Substitutions in a minibinder against a HEPN family nuclease

Target, a HEPN family nuclease from Gammaproteobacteria (possibly one domain of it): MEYTQEENLLIQSYMNVSFITELTNLGFLKSDWYLNANFQDKYVHKHFPSIGIDNQGMILFFLYSLLVLPKELIQQKFPAEFEAVNTIVDKEKSFAQSTYNSDSNGIDYVRHIRNAVSHARVSFNSSQEVEFEDKYNNNECTIRIPLKDFGKVLSTLQVIYVKYIEQLQIKQKSSC

Binder, the starting minibinder: GPMTVEELYREFKRMLDEFLANGATEEARQTLLAEFRETFARSGNKRAVKDALVDLYFDYLAEGKLAAVYAIAEMIIIAK

Here is the predicted structure of the unmutated complex.
């Protein structure tokens, strides 16, 4: 049974994130294979191990894949799971401030992080924190999360993707 | 008085372990959520409930017990 074009995009995006994460956790960048590999791009070969997977560009790439792309197909299906992301970020953040009236009963971290990522307003600071800035008209929301705790946020988003893919597989079996 | 994070963690862990031991079926899920609603109502401390649930979320995730992780997300939205 075929998946739709949009479903395939989401599955492939998850697979990209998971593949890179698994290679890093297995120590690929420090392996004999990597050290002895003959890269065409010698700059990448030499420098990527010291930059690591938790660099600013990779965090932006992972969040685009895990939070921006799934907005239309996944977010409405999993309201409990996305509220868990908000609750986790609220516990793990070091700083959050919002001028949005919609945040008066609690900041919608998922919404603001997605918006910040969509406009590439993601940065690191000297305190080893990831900073997200969501600005629109006269409103702004700033969220800072310690880098050491940011893997928790990414893991929560990956868990939602796993659930989505499991449901697609069940739906496909039921169609048979 | 209000229940502590430690007391709530212990109570919720017991409920979630029973849910898993019963095969994480829809029936077991309904039992879990009913017990959770009762404990949440008498807890007197919504913040401690959420903190205990977040701690359990990552403890079960580290063990690969995704059925419990998904159930905790439902418990969090009930406690919202």
């Amino acid at each position: 049974m075929e998946y739709t074009q949009e479903e395939n995009l989401l599955i492939q995006s998850y697979m990209n994130v998971s593949f890179i994460t698994e290679l890093t956790n297995l120590g690929f960048l420090k392996s004999d294979w990597y050290l002895n590999a003959n890269f065409q791009d010698k700059y990448v070969h030499k420098h990527f191990p010291s930059i690591g997977i938790d660099n600013q560009g990779m965090i932006l790439f992972f969040l685009y894949s895990l939070l921006v792309l799934p907005k239309e197909l996944i977010q409405q299906k999993f309201p409990a799971e996305f509220e868990a992301v908000n609750t986790i970020v609220d516990k793990e953040k070091s700083f959050a401030q919002s001028t949005y009236n919609s945040d008066s009963n609690g900041i919608d971290y998922v919404r603001h992080i997605r918006n910040a990522v969509s406009h590439a307003r993601v940065s690191f600071n000297s305190s080893q924190e990831v900073e997200f800035e969501d600005k629109y008209n006269n409103n702004e929301c700033t969220i800072r999360i310690p880098l050491k705790d940011f893997g928790k946020v990414l893991s929560t988003l990956q868990v939602i993707y796993v659930k989505y893919i499991e449901q697609l597989q069940i739906k496909q079996k039921s169609s048979c | 008085g209000p229940m502590t994070v430690e007391e709530l963690y212990r109570e919720f862990k017991r409920m979630l372990d029973e849910f898993l031991a019963n095969g994480a079926t829809e029936e077991a899920r309904q039992t879990l959520l009913a017990e959770f609603r009762e404990t949440f109502a008498r807890s007197g401390n919504k913040r401690a409930v959420k903190d205990a649930l977040v701690d359990l979320y990552f403890d079960y995730l580290a063990e690969g017990k995704l059925a419990a992780v998904y159930a905790i997300a439902e418990m969090i939205i009930i406690a919202k």

The structures and outcomes below are computed, not measured; they are what a structure prediction model expects, and real binding may differ.

1. What happens if two neighbors on the binder's helix 4 change together, Ala73→Gln/Ile77→Leu? The design is predicted to bind better than the start and becomes the reference. Ala73 lies against the target's Ala80 and Glu81, and Gln73 touches the same two residues. Ile77 rests on Pro79 and Ala80; Leu77 keeps Ala80 but exchanges Pro79 for Glu83. The contacts shift rather than multiply, so they do not fully explain the gain. Leucine does keep a nonpolar side chain against Ala80, which probably suits that spot.

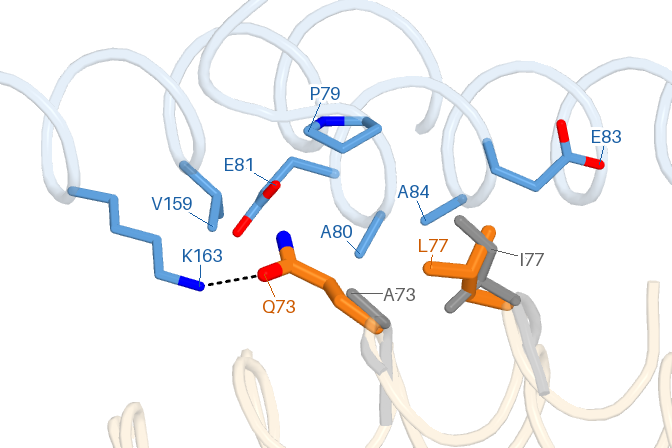
Ala73→Gln/Ile77→Leu near target residues Pro79, Ala80, Glu81 and Glu83, with the old side chains in gray, the new ones in orange and the target's residues in blue. The close-ups each come from a single predicted structure, whose polar contacts are dashed; the description keeps to bonds found in a majority of the models.

2. Suppose position 73 returns to alanine while a helix 3 tyrosine loses its hydroxyl: what does Tyr60→Phe/Gln73→Ala do? Predicted binding is improved, and this design replaces the reference. Neither Tyr60 nor Phe60 has a steady contact with the target, and Ala73 meets Ala80 and Glu81 just as Gln73 does. The one recorded change lies elsewhere: the binder's Arg47 no longer sits close to the target's Lys93. Less repulsion between two positive charges may help a little, but the contacts leave most of the result unexplained.

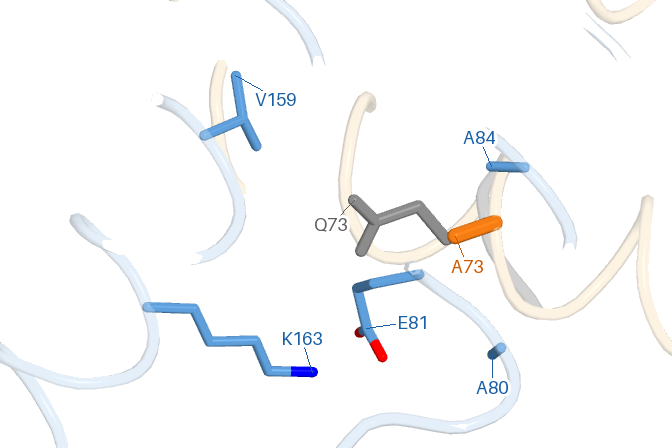
Gln73→Ala beside target residues Ala80, Glu81 and Ala84.

3. Can helix 4 take a polar residue at one position and a more flexible one at another, as in Ala67→Ser/Ile76→Met? Predicted affinity rises again, and the reference now carries both substitutions. Position 67 has no steady target contact before or after. Ile76 packs against Glu83, Ala84 and Thr87; Met76 keeps Ala84 and Thr87 but leaves Glu83. Elsewhere, Ala73 loses touch with Glu81, and the binder's Lys80 gives up its salt bridge with Glu83. The design improves with fewer listed contacts, so the contacts do not account for it. What can be said is that methionine, like isoleucine, offers a nonpolar surface to Ala84.

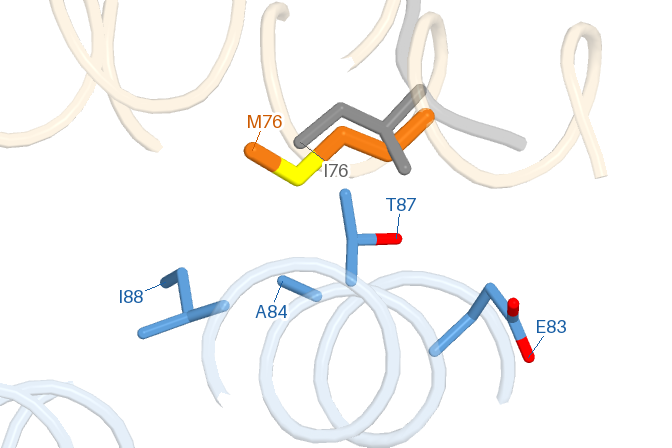
Ile76→Met facing target residues Glu83, Ala84, Thr87 and Ile88.

4. How much do the side chains at 58 and 76 matter? Phe58→Ile/Met76→Ser tests both helices at once, and the design is predicted to bind far worse, so the reference stands. Phe58 on helix 3 packs against the target's Ile88 and Lys152; Ile58 keeps only Lys152. On helix 4, Ser76 merely grazes Glu83, Ala84 and Thr87. Tyr70 also loses its packing against Glu166, while Tyr57 gains Ala84 and Ala73 gains Glu81. A likely contributor is serine itself, which is too short and polar to replace methionine's nonpolar contact, though the pair cannot be separated.

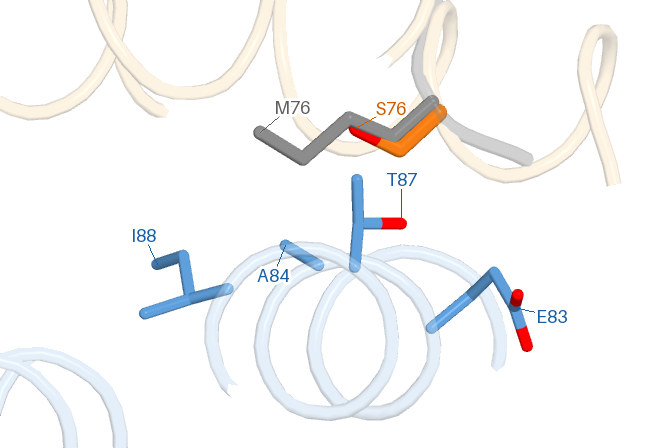
Met76→Ser near target residues Glu83, Ala84, Thr87 and Ile88.

5. What if a negative charge on helix 3 becomes positive while a nearby lysine is shortened, in Lys50→Thr/Asp55→Arg? Predicted binding is greatly reduced, and the reference is kept. Lys50 packs against the target's Thr87, which Thr50 hardly reaches. Asp55 forms a salt bridge with the target's Lys91; Arg55 has no steady contact. Asp51 picks up a salt bridge with Lys91, and Lys80 regains one with Glu83, yet neither rescues the design. Arginine and Lys91 are both positive, so losing the attraction at 55 plausibly contributes to the fall.

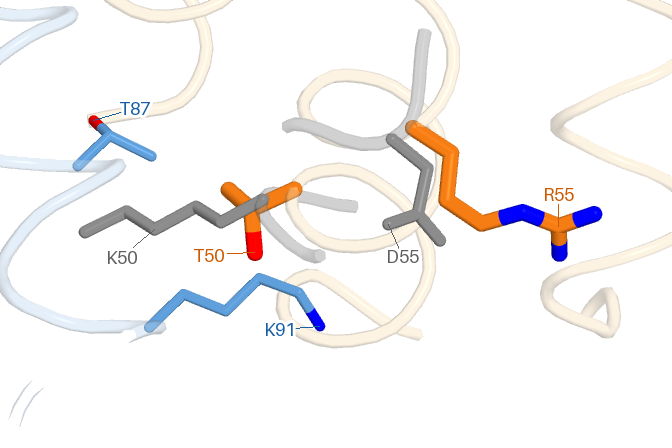
Lys50→Thr/Asp55→Arg near target residues Thr87 and Lys91.

6. Does a longer side chain at 61 make up for a missing one at 73? With Leu61→Met/Ala73→Gly, the design is predicted to bind worse, and it is set aside. Met61 on helix 3 holds the target's Val159 and adds Ser155. Gly73 on helix 4 has only faint contact with Ala80 and Ala84, where Ala73 packs against Ala80. Tyr70 exchanges its hydrogen bond to Glu166 for bonds to the backbone of Val159 and Lys163. Glycine has no side chain to offer, which may be part of the cost, but the shift at Tyr70 could matter too.

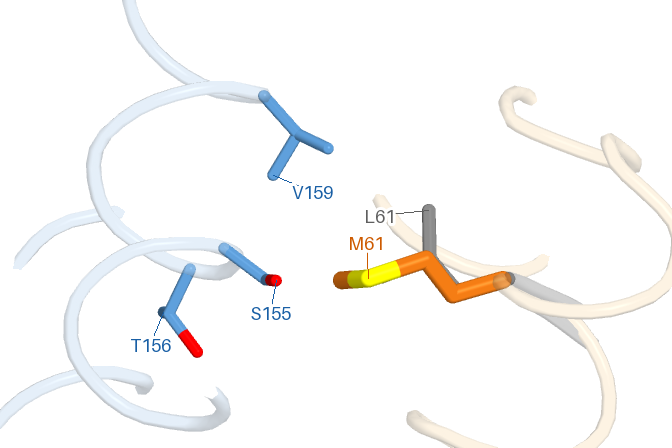
Leu61→Met beside target residues Ser155, Thr156 and Val159.

7. Would a larger aromatic at 57 help, if a positive charge at 47 is removed at the same time? The answer for Arg47→Ala/Tyr57→Trp is a large drop in predicted affinity, and the reference does not change. Tyr57 on helix 3 packs against the target's Ile88 and Thr156; Trp57 keeps both and adds Ala84 and Val159. Ala47, on the same helix, loses the salt bridge that Arg47 makes with Asp90, along with the unfavorable closeness to Lys93. Tyr70 again parts from Glu166. The lost charge pair may weigh against the design; the wider contact of tryptophan evidently does not compensate.

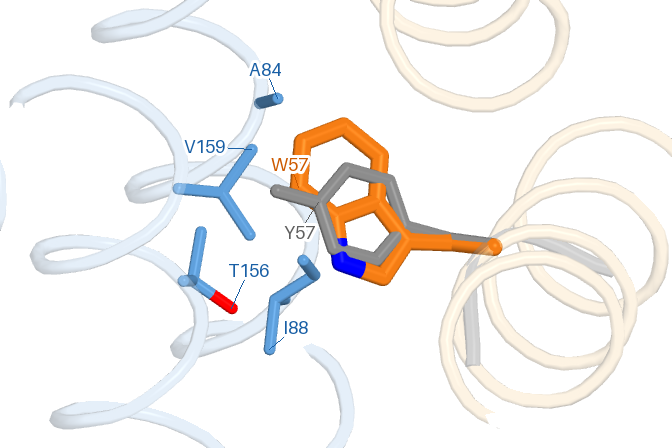
Tyr57→Trp among target residues Ala84, Ile88, Thr156 and Val159.

8. Is there room for bigger or longer nonpolar groups on helix 4? Leu66→Met/Leu77→Phe is predicted to bind worse than the reference, which therefore remains. Leu66 only brushes the target's Val162 and Glu166, whereas Met66 packs against Val159. Phe77 retains Ala80 and Glu83 and adds Pro79. Both edited positions gain contact, so the loss must be sought elsewhere: Arg47 drops its salt bridge with Asp90, and Ala73 moves from Ala80 to Glu81. Phenylalanine's bulk may disturb its surroundings, but this is only a possibility.

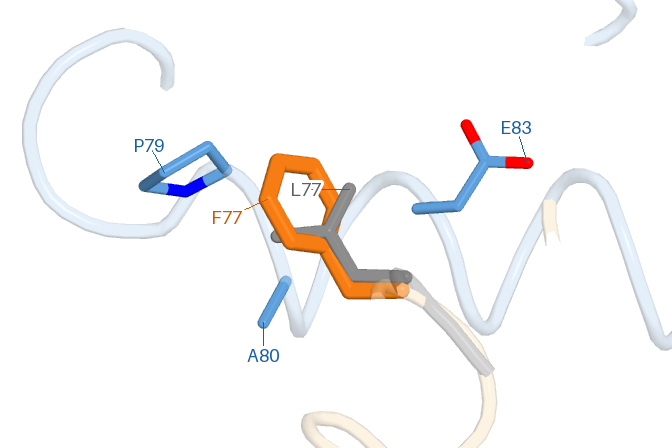
Leu77→Phe against target residues Pro79, Ala80 and Glu83.

9. Can an aromatic be moved along helix 3, added at 51 and removed at 57? In Asp51→Trp/Tyr57→Asn, predicted binding is far weaker, and the design is not adopted. Trp51 keeps the target's Lys91 and adds Asp90. Asn57 barely meets Ile88 and Thr156, the two residues Tyr57 packs against. Arg47 loses its salt bridge with Asp90, and Tyr70 its contact with Glu166. Asparagine is small and polar, so it probably makes a poor partner for Ile88, though the new tryptophan may share the blame.

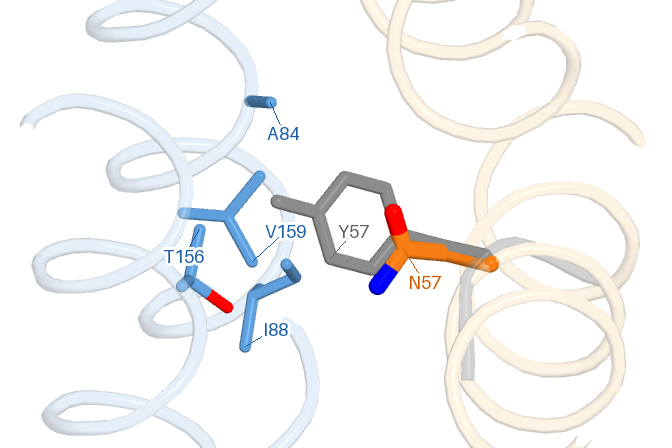
Tyr57→Asn near target residues Ala84, Ile88, Thr156 and Val159.

10. What does a negative charge at 57 do, paired with an aromatic at 47? Arg47→Tyr/Tyr57→Asp is predicted to bind far worse, leaving the reference in place. Here the model cannot settle where the binder sits, so no new contacts can be read. What is at stake is clear from the reference: Arg47's salt bridge with the target's Asp90, and Tyr57's packing against Ile88 and Thr156. A charged aspartate in place of a broad aromatic is likely unfavorable beside nonpolar Ile88.

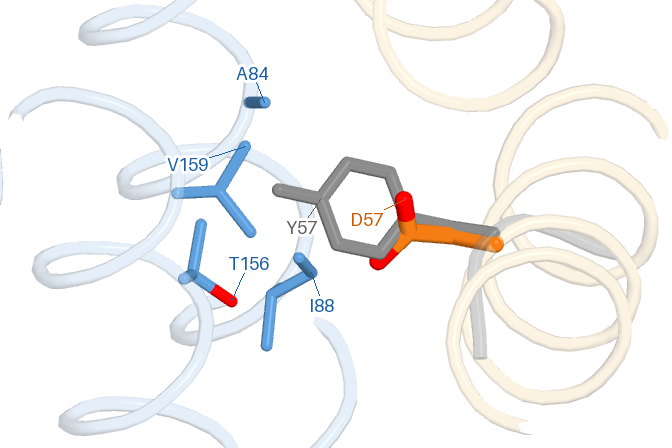
Tyr57→Asp laid onto the earlier design's pose, near target residues Ala84, Ile88, Thr156 and Val159.

11. Can a salt bridge replace an aromatic contact on helix 4? Tyr70→Arg/Leu77→His says no in this pairing: predicted affinity falls sharply, and the reference holds. Tyr70 packs against the target's Val159, Lys163 and Glu166 and hydrogen-bonds to Glu166. Arg70 forms a salt bridge with Glu166 but abandons the other two. His77 keeps Ala80 and loses Glu83. Tyr57 also loses Thr156, and Ala73 loses Ala80. Trading tyrosine's aromatic surface for a charge may cost more than the new salt bridge returns, with histidine's part unresolved.

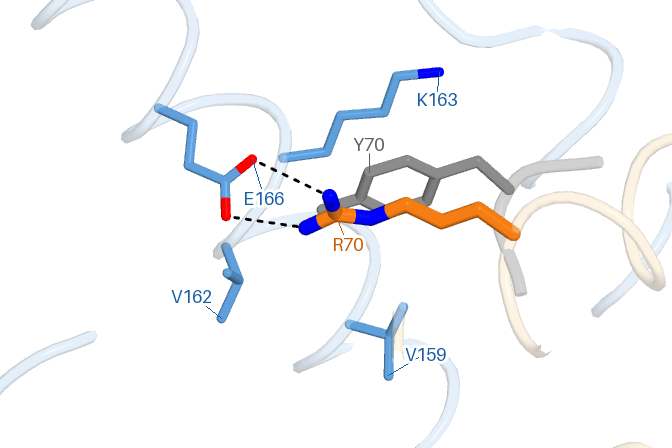
Tyr70→Arg near target residues Val159, Val162, Lys163 and Glu166.

12. How do two conservative changes fare, one nonpolar for nonpolar and one positive for positive? Val54→Leu/Lys80→Arg is predicted to bind far worse, and the reference is retained. Leu54 on helix 3 keeps the target's Ile88 and Lys91 but loses Thr87. Arg80, in the loop after helix 4, packs against Glu83 as Lys80 does. Nearby, Lys50 loses Thr87 and Asp55 loses its salt bridge with Lys91, while Asp51 gains one. Leucine is larger than valine, and that extra size may upset its neighbors; the contacts at 80 offer no explanation.

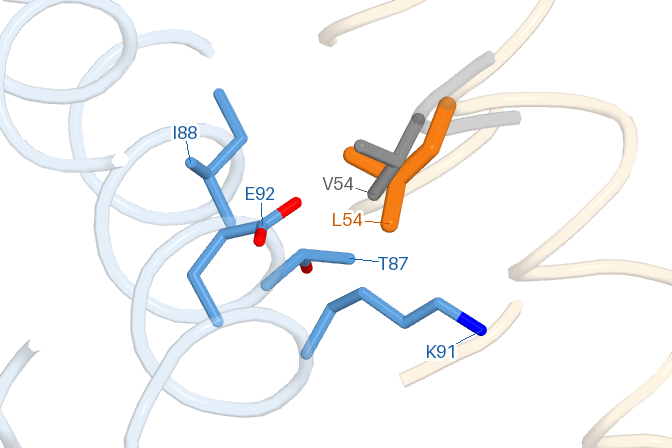
Val54→Leu beside target residues Thr87, Ile88, Lys91 and Glu92.

13. Must position 51 be charged, and position 58 aromatic? For Asp51→Asn/Phe58→Leu, predicted binding is essentially unchanged, so the reference stays as it is. Asn51 packs against the target's Lys91 as Asp51 does. Leu58 keeps Lys152 but loses Ile88. Tyr57 gains Ala84, Val69 gains Val159, and Leu77 gains Pro79. These additions may offset the contact lost at 58, and leucine at least remains nonpolar.

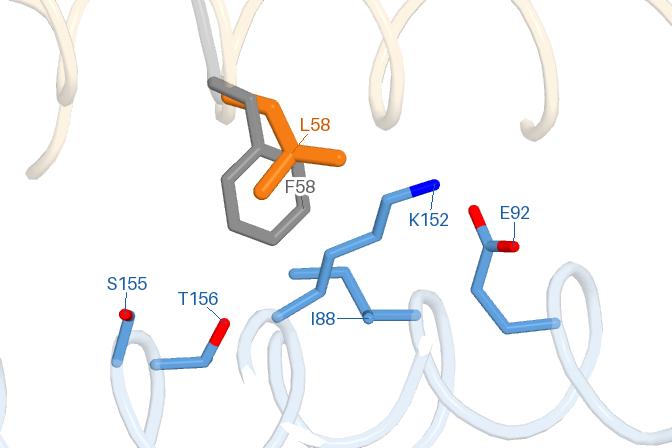
Phe58→Leu near target residues Ile88, Glu92, Lys152, Ser155 and Thr156.

14. What follows from placing a charge at 54 and a proline within helix 4? With Val54→Glu/Leu77→Pro, the design is predicted to bind far worse, and it goes no further. The model finds no dependable placement for the binder, so the new contacts are unknown. In the reference, Val54 packs against the target's Thr87, Ile88 and Lys91, and Leu77 against Ala80 and Glu83. Proline generally disrupts helices, a plausible source of trouble at 77, but glutamate at 54 could also be responsible.

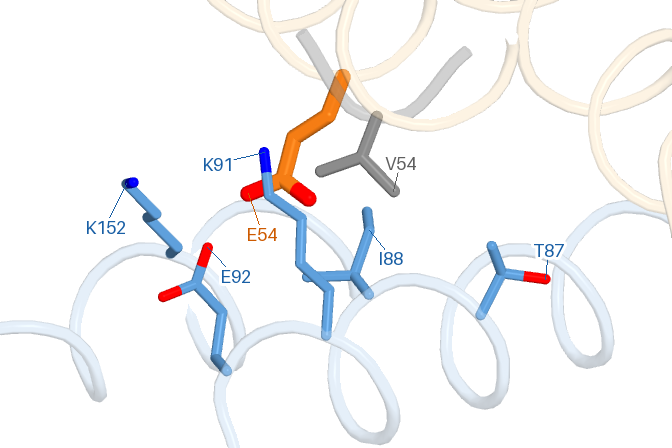
Val54→Glu near target residues Thr87, Ile88, Lys91, Glu92 and Lys152.

15. Does tyrosine 57 need its hydroxyl, and does it matter which charge sits at 74? Tyr57→Phe/Glu74→Lys brings a large fall in predicted affinity, and the reference is unaltered. Phe57 packs against the target's Ile88 and Thr156 exactly as Tyr57 does, so the contacts there do not explain the result. On helix 4, Glu74 packs against Ala80, while Lys74 scarcely touches it. Tyr70 loses Glu166 and hydrogen-bonds to the backbone of Val159 instead. The reversed charge at 74 may be involved, but so may the missing hydroxyl.

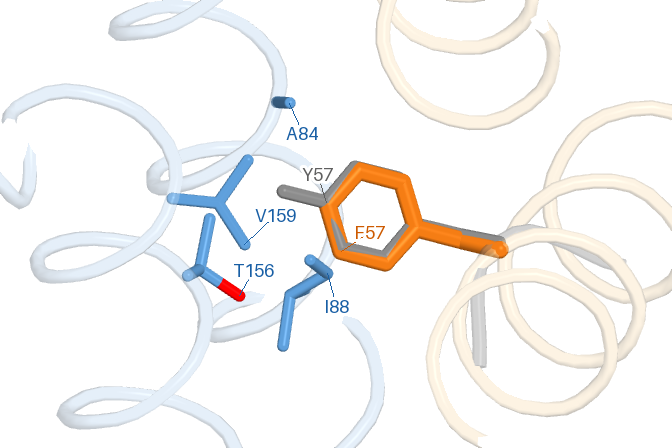
Tyr57→Phe among target residues Ala84, Ile88, Thr156 and Val159.

16. Could position 61 use an aromatic, and position 77 a positive charge near Glu83? Leu61→Tyr/Leu77→Lys is predicted to bind far worse, and the reference survives the comparison. Tyr61 keeps the target's Val159 and adds Ser155. Lys77 still meets Ala80 but loses Glu83, so the opposite charges do not pair. The binder's Glu74 also ends up close to the target's Glu81, two negative charges together. Lysine's charge probably suits the contact with Ala80 less well than leucine does, though Tyr61 is not cleared.

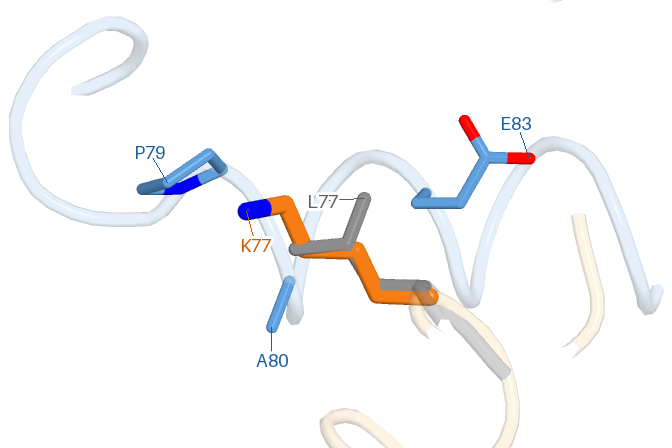
Leu77→Lys near target residues Pro79, Ala80 and Glu83.

17. Finally, what if helix 3 loses a charge at 55 and takes a proline at 57? Asp55→Ser/Tyr57→Pro is predicted to bind far worse and is not kept. The binder has no reliable predicted position, so only the reference contacts can be discussed: Asp55's salt bridge with the target's Lys91, and Tyr57's packing against Ile88 and Thr156. Serine carries no charge to pair with Lys91, and proline tends to break helices; either could contribute.

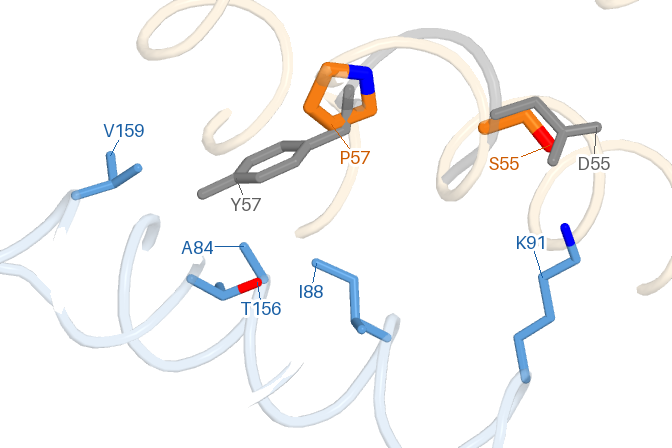
Asp55→Ser/Tyr57→Pro laid onto the earlier design's pose, near target residues Ala84, Ile88, Lys91, Thr156 and Val159.

The best design overall is the one reached with Ala67→Ser/Ile76→Met. It differs from the start by Tyr60→Phe, Ala67→Ser, Ile76→Met and Ile77→Leu, with alanine back at 73, and is predicted to bind far better than the start.

Binder, the best design: GPMTVEELYREFKRMLDEFLANGATEEARQTLLAEFRETFARSGNKRAVKDALVDLYFDFLAEGKLSAVYAIAEMMLIAK

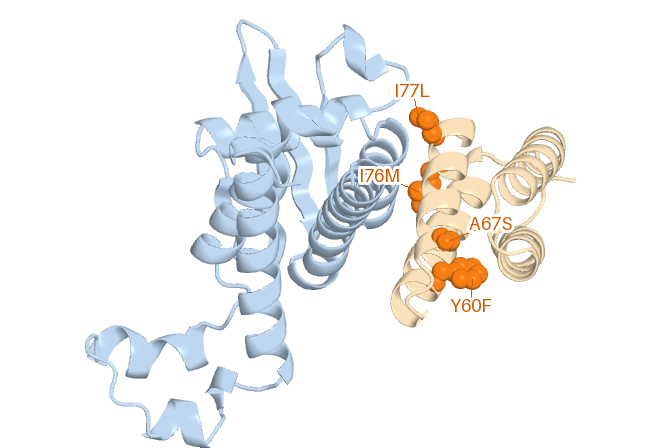
The whole final complex, with the target in pale blue, the binder in pale orange and the side chains that differ from the start as orange spheres.

What does this target want from a binder? The predictions favor a tyrosine at 57, against the target's Ile88 and Thr156: tryptophan, phenylalanine, asparagine, aspartate and proline all appear in far weaker designs, though always with a second substitution. They favor aspartate at 55, opposite Lys91, and valine at 54, with the same caution. Arg47, which pairs with Asp90, also looks worth keeping, but it is only ever changed together with Tyr57.

On helix 4, the predictions favor leucine at 77 and a nonpolar side chain such as methionine at 76, facing Ala80, Glu83, Ala84 and Thr87. Phenylalanine at 77 accompanies a loss, and histidine, lysine and proline accompany larger ones. Tyr70 seems better left aromatic near Val159, Lys163 and Glu166. At 73, alanine and glutamine both occur in improved designs, while glycine occurs in a weaker one. Leu61 is the safer choice against Val159, since methionine and tyrosine both come with losses.

Some places look more forgiving: asparagine at 51 and leucine at 58 together leave the prediction unchanged. The predictions advise against prolines within the helices, charges in place of nonpolar contacts, and reversal of the charge facing Lys91. They also warn against judging by contact alone, because several substitutions that touch more of the target belong to designs predicted to bind worse.